The target is endoribonuclease YbeY from Rhodospirillales.

Target sequence: MSINLEIRHKNWINLVGDPKGLCLCAARAALKSVGVSGQNIEIGVILADNKFVQILNQKWRGKDFPTNVLAFPNQERHDDLSRLNLLGDIVIAAGVVKQEAKDQKKTISDHVAHMIVHGTLHLLGYDHISEKSAVEMELLEINALSGINIANPYFSN

Starting minibinder: SYLSEEEIREAYKEDLRELAELAVNGDKEGFEKKAAEIVEDAKKKVAEELKSVLVEVFEEELKEIAAENGTEFADHFFYYLAFIRVVNRILDQ

Computed backbone of the complex, before any changes:
């Protein structure tokens, strides 16, 4: 499994000590939770600022505000089983994730791991549009994060 | 940022001093191992610097060309992603 990491915002190194290691660990956990082998899988990750995410959210989602994570599934993966399987790209907003981690009383690293798991499941075709799909996706996230020693993010304290 | 001669000197002075000590002491196996470690670290740092600069400059030029053609960076986001992928595939070898 490989991570194509781009760090657009220098503060990410101060927020997360080993960004590439964290992304790889979290993405593998997400794949494991759905029974998918990480062999020959490629995921792009952009660790960005709020403005970068806001621009993309407006363009591709029609919402003019920064969100915590965006997922862009690979549109070129039609019947290409002989190559690396690029699932797509995940984009994370530093300011949103930092504030959410503070509000939810969790470490920034744990919250970033959750965003990577969430984004990876979206790249695999999971969604949370219905109540049933939301429950299924949350259970997969909880299971993935538990496998890397991260507490259930949906626990209200 | 770019690696200057001064930054390279500072980054590797301690390692190269240790390498010189291995040489003076006639420790051939230690010398060969340490030399390989220094060079691999330097290659990795240069590759990481080049990746960052290429992506940054491409984004700047893409924004400028997009604006000149009545579009925005976000309209061409998937080419930005494609370039990052090419850079990583080539420079991570």
């Amino acid at each position: 499994m490989s991570i194509n990491l781009e760090i657009r915002h220098k503060n990410w190194i101060n927020l997360v000590g080993d960004p590439k290691g964290l992304c790889l660990c979290a993405a593998r956990a997400a794949l494991k939770s759905v029974g998918v082998s990480g062999q020959n899988i490629e995921i792009g990750v952009i660790l960005a600022d709020n403005k970068f995410v806001q621009i993309l959210n407006q363009k591709w989602r029609g919402k003019d505000f920064p969100t915590n994570v965006l997922a862009f599934p690979n549109q070129e993966r039609h019947d290409d089983l002989s190559r690396l399987n690029l699932l797509g790209d995940i984009v994370i907003a530093a300011g949103v994730v930092k504030q959410e981690a503070k509000d939810q009383k969790k470490t920034i690293s744990d919250h970033v791991a959750h965003m990577i798991v969430h984004g990876t499941l979206h790249l695999l075709g999971y969604d949370h549009i219905s109540e049933k799909s939301a429950v299924e996706m949350e259970l997969l996230e909880i299971n993935a994060l538990s496998g890397i020693n991260i507490a259930n993010p949906y626990f209200s304290n | 940022s770019y690696l200057s001669e001064e930054e390279i000197r500072e980054a590797y002075k301690e390692d190269l001093r240790e390498l010189a000590e291995l040489a003076v002491n006639g420790d051939k196996e230690g010398f060969e191992k340490k030399a390989a470690e220094i060079v691999e670290d330097a290659k990795k740092k240069v590759a990481e610097e080049l990746k960052s600069v290429l992506v940054e400059v491409f984004e700047e030029e893409l924004k400028e060309i997009a604006a000149e053609n009545g579009t925005e960076f976000a309209d061409h986001f998937f080419y930005y992603l494609a370039f990052i992928r090419v850079v990583n595939r080539i420079l991570d070898q």

All structures and changes in binding described here were computed, not measured.

The first trial was L81Q, in the binder's fourth helix, and computed binding went down. Leu81 had packed against Asp89 on a strand of the target, whereas the glutamine variant could not be placed on the target with confidence. A polar amide might seem a reasonable neighbor for an aspartate, but the leucine probably contributed through its shape and nonpolar surface. The starting design remained the baseline.

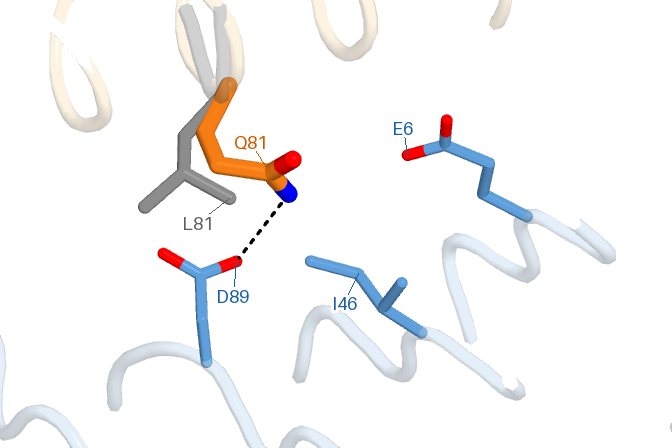
L81Q near target Glu6, Ile46 and Asp89, with the old side chain in gray, the new one in orange and target residues in blue. The close-ups each come from a single predicted structure, whose polar contacts are dashed; the description keeps to bonds found in a majority of the models.

The second trial, E59K/A74S, was disfavored by the calculation and gave no reliable pose. Glu59, in the binder's third helix, had formed a salt bridge with Arg8 on a target loop, so a lysine would bring like charges together. Binder Ala74, in the fourth helix, had packed on target Lys59 and made a backbone hydrogen bond to target Trp60. Serine could keep that bond in principle, but would make the packing surface more polar. Either mutation could have been responsible.

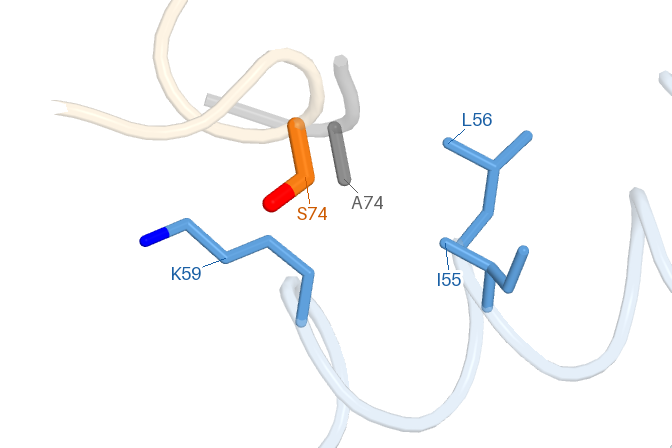
A74S beside target Ile55, Leu56 and Lys59.

Computed binding fell with F77Y in the third trial. Phe77, on the binder's fourth helix, had nestled among target Ile46 and Phe72, from the strands, and Phe52 and Leu56, from a helix. With tyrosine, the position of the binder became uncertain. Only a hydroxyl had been added, which suggests that this hydrophobic pocket had no room or no hydrogen-bonding partner for it.

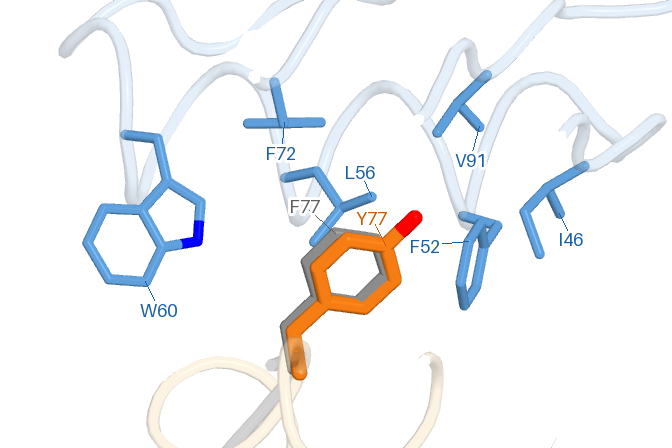
F77Y among target Ile46, Phe52, Leu56, Trp60, Phe72 and Val91.

In the fourth trial, the calculation disfavored E59Q/L81Y. Glutamine removed the charge that binder Glu59 had paired with target Arg8, and tyrosine put a large ring where binder Leu81 had fitted against target Asp89. Lost attraction and crowding were both plausible, but no dependable complex emerged to distinguish them.

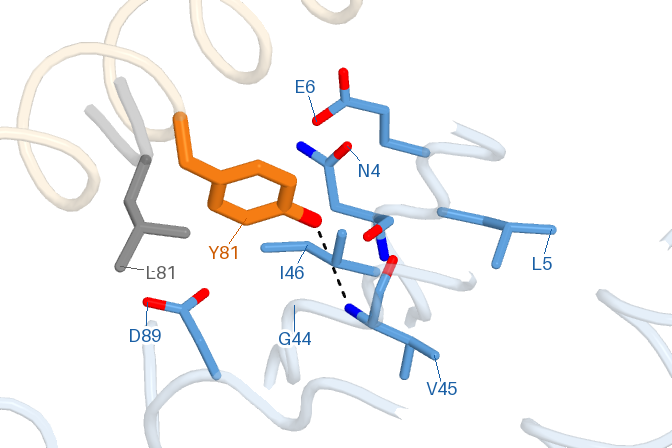
L81Y with target Asn4, Glu6, Ile46 and Asp89 among its neighbors.

F73K, the fifth trial, lowered computed binding. Phe73, in the binder's fourth helix, had rested against target Phe52, and the lysine variant had no well-defined placement. A flexible, charged chain is a poor substitute for a flat ring in aromatic packing, and that was the likely cost.

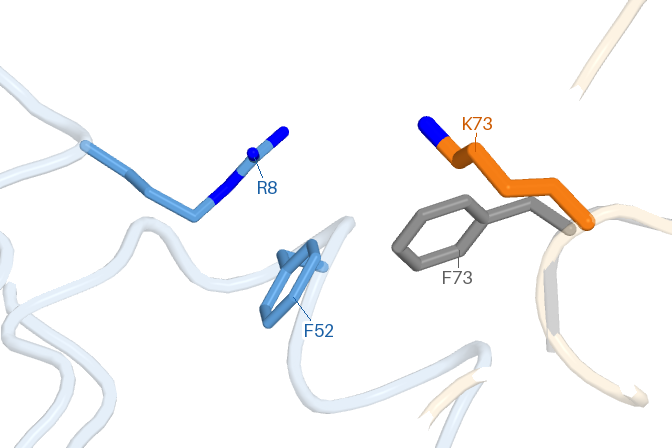
F73K near target Arg8 and Phe52.

With K34R in the sixth trial, computed binding went up. Neither lysine nor arginine at this position in the binder's second helix touched the target consistently. Elsewhere, binder Tyr80 gained packing on target Phe52 and binder Asp92 formed a salt bridge with target Lys20, although binder Arg89 also came close to the like-charged target Arg83. Any effect of the mutation was presumably indirect, and the contacts did not reveal how it arose. The K34R design became the baseline.

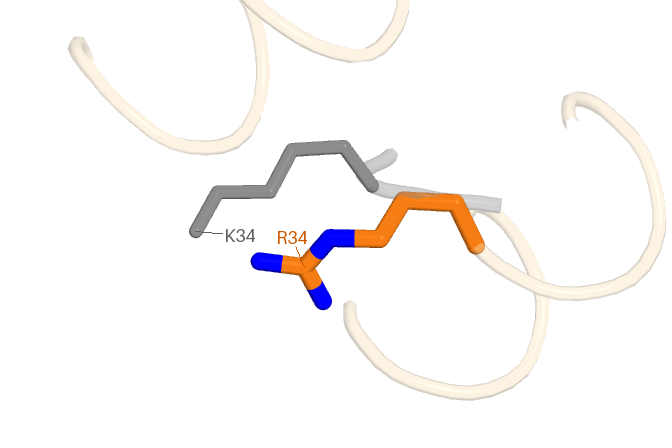
K34R, with no target residue near enough to be drawn.

The seventh trial combined E59H/R85Q, and computed binding dropped sharply. Histidine, being mostly neutral, would be a weak replacement for binder Glu59 opposite target Arg8. Arg85, in the binder's fourth helix, had packed on target Glu42 and Leu86, and glutamine offered less reach and no charge. The pose was too uncertain to interpret. Every replacement of Glu59 had come with another mutation, so the value of its salt bridge remained an inference.

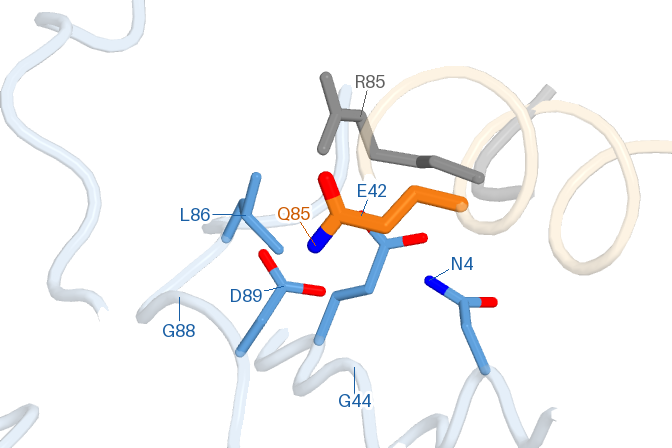
R85Q laid onto the earlier design's pose, near target Asn4, Glu42, Leu86 and Asp89.

S1M, in the eighth trial, left computed binding essentially unchanged. Neither serine nor methionine at the binder's N-terminus made lasting contact with the target. Binder Arg89 no longer lay close to target Arg83, but this brought no evident benefit, and the mutation was not kept.

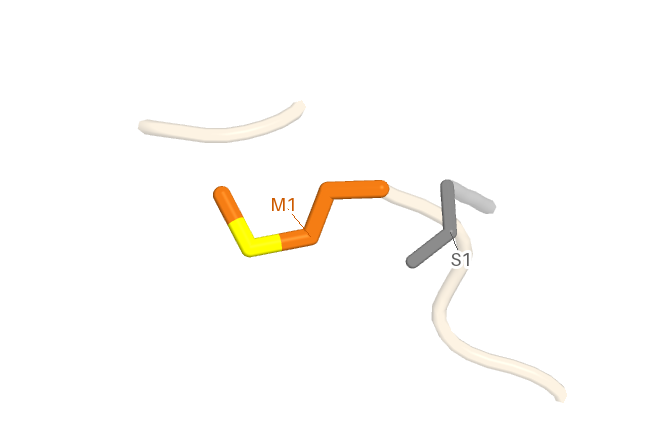
S1M, with no target residue within drawing range.

The ninth trial, R85E, was favored by the calculation. Where binder Arg85 had packed on target Glu42 and Leu86, the glutamate formed salt bridges with Arg77 and Arg83 in the target's loop regions and also packed against Arg83. Binder Phe78 gained packing on target Arg77, and binder Tyr79 on the target's own Leu81. The new carboxylate lay near target Glu42, but attraction to the arginines apparently outweighed that repulsion. R85E joined K34R in the baseline.

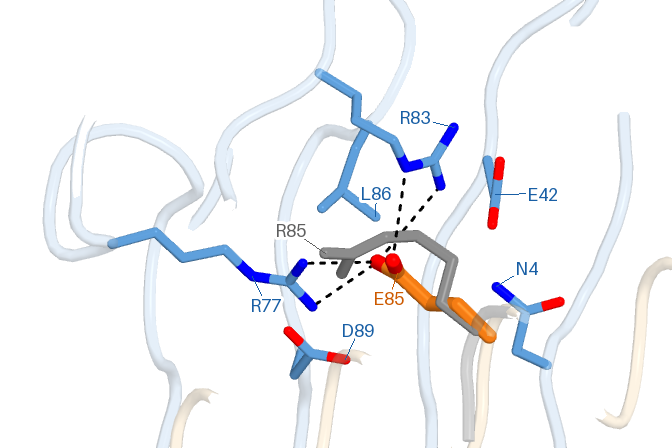
R85E with target Glu42, Arg77, Arg83 and Leu86 around it.

Computed binding went down steeply in the tenth trial, D75N/L81A, and the binder lacked a credible placement. Asp75, in its fourth helix, had made a salt bridge with target Lys59, which a neutral asparagine could not reproduce. Binder Leu81 packed on target Ile46 as well as Asp89 in this baseline, and alanine would probably leave a gap there. The two costs could not be separated.

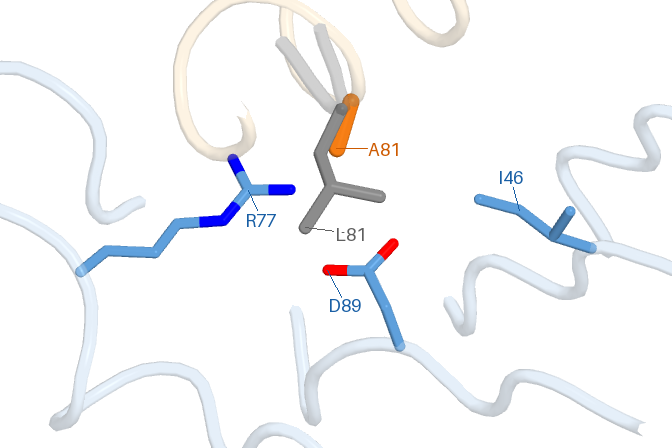
L81A laid onto the earlier design's pose, beside target Ile46, Arg77 and Asp89.

The calculation disfavored E85D in the eleventh trial. Binder Glu85 had bridged to target Arg77 and Arg83, but aspartate, with the same charge and one methylene less, held no persistent contact. The pose shifted, and although binder Leu81 gained packing on target Phe72, binder Val55 left target Glu6 and binder Phe78 left target Arg77. Binder Lys51 also moved away from the like-charged target Lys20. Position 85 evidently needed the reach of glutamate as well as its charge.

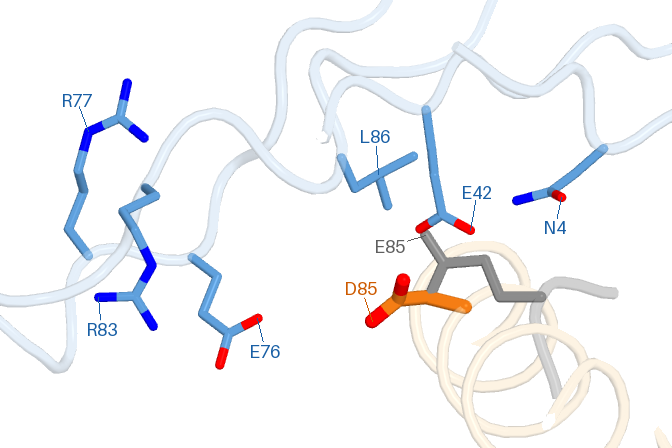
E85D near target Glu42, Glu76, Arg77 and Arg83.

For Y80V, the twelfth trial, computed binding declined. Tyr80, on the binder's fourth helix, had hydrogen-bonded to target Arg8 and packed on target Ile46, while valine engaged neither. It was probably too short to span the gap, and it had no polar group to offer the arginine.

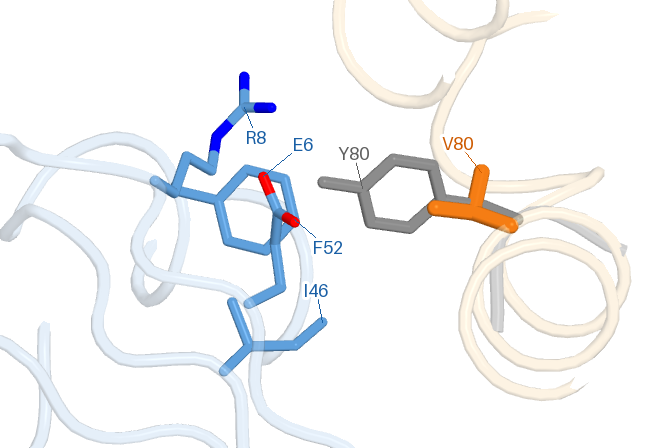
Y80V facing target Glu6, Arg8, Ile46 and Phe52.

The thirteenth trial, L81I/D92W, was strongly disfavored by the calculation. Isoleucine at binder position 81 kept the leucine's packing on target Ile46 and Asp89. Tryptophan, near the end of the same helix, gave up the salt bridge from binder Asp92 to target Lys20 and found no stable partner. Binder Asn88 also lost its packing on target Asn4, and binder Lys51 moved away from target Lys20. The contacts pointed toward D92W loosening this end of the helix, but the β-branched isoleucine, less suited to a helix than leucine, may have contributed.

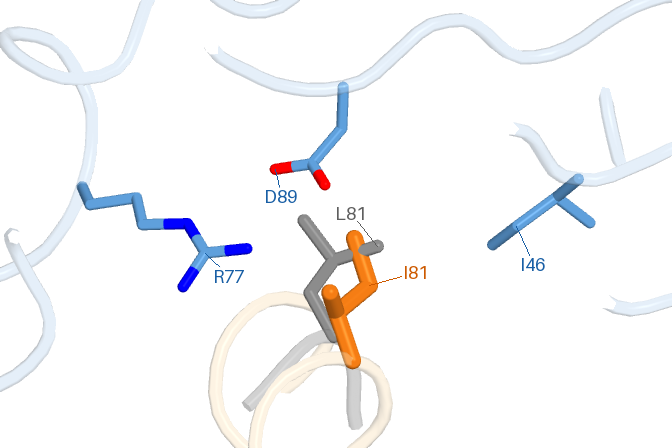
L81I beside target Ile46, Arg77 and Asp89.

In the fourteenth trial, A47G/A74V, computed binding rose substantially. Position 47, in a binder loop, had no regular contact with the target as either alanine or glycine. Binder Val74 retained the alanine's packing on target Lys59 and its backbone hydrogen bond to target Trp60, and additionally reached target Ile55. Meanwhile Lys28, in the binder's second helix, packed on target Asp80 and Leu81 and hydrogen-bonded to the Asp80 backbone. Fuller nonpolar packing by valine was an attractive explanation, but a more flexible loop could also have helped the helices settle, and neither mutation was tested alone. Both entered the baseline.

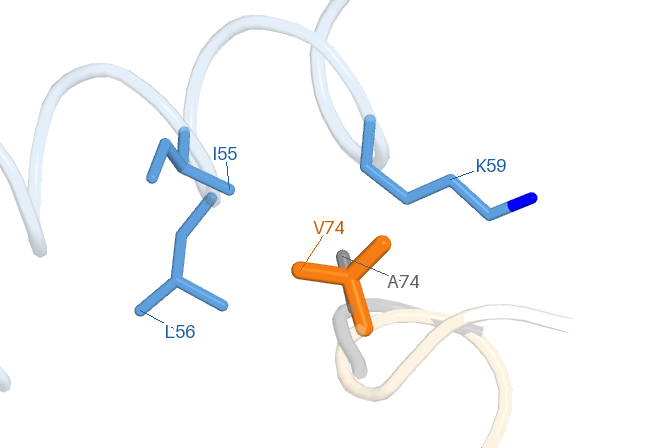
A74V alongside target Ile55, Leu56 and Lys59.

A82I, in the fifteenth trial, sent computed binding far down. Ala82, in the binder's fourth helix, had only grazed target Leu81. Isoleucine instead packed on target Glu6, with the binder in a different pose. The bulkier side chain may have been incompatible with the previous arrangement, so that its new contact reflected displacement of the binder. The mutation was dropped.

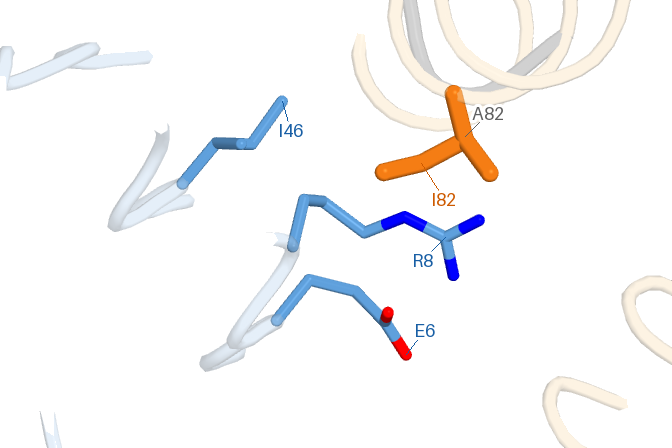
A82I with the old binder laid onto the new pose, near target Glu6, Arg8 and Ile46.

The best design overall was therefore K34R/A47G/A74V/R85E. Its computed binding was far above that of the starting design, and its interface was predicted with confidence.

Final minibinder: SYLSEEEIREAYKEDLRELAELAVNGDKEGFEKRAAEIVEDAKKKVGEELKSVLVEVFEEELKEIAAENGTEFVDHFFYYLAFIEVVNRILDQ

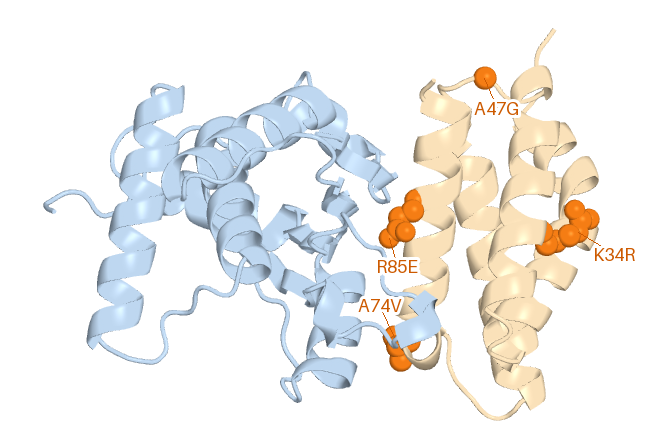
The whole final complex, with the target in pale blue, the binder in pale orange and side chains that differ from the start as orange spheres.

Taken together, the predictions favored a binder whose fourth helix carried most of the interface. They preferred phenylalanine at binder position 77, in the pocket of target Ile46, Phe52, Leu56 and Phe72, and at 73, against target Phe52. Tyrosine suited binder position 80, between target Arg8 and Ile46, and no variant that replaced binder Leu81 matched it. Valine at 74, against target Ile55 and Lys59, was favored together with glycine at 47, and arginine at 34 helped without a steady contact of its own. Binder Phe78 packed on target Trp60 and Phe72 but was never varied.

Around this core, the predictions favored acidic side chains facing the target's basic ones. The clearest case was binder Glu85, which was long enough to reach target Arg77 and Arg83. Binder Glu59, Asp75 and Asp92, paired respectively with target Arg8, Lys59 and Lys20, also appeared worth keeping, although each was changed only alongside another residue. The changes to avoid, by these calculations, were added polarity at binder positions 73, 77 and 81, shorter side chains at 80 and 85, and extra bulk at 82.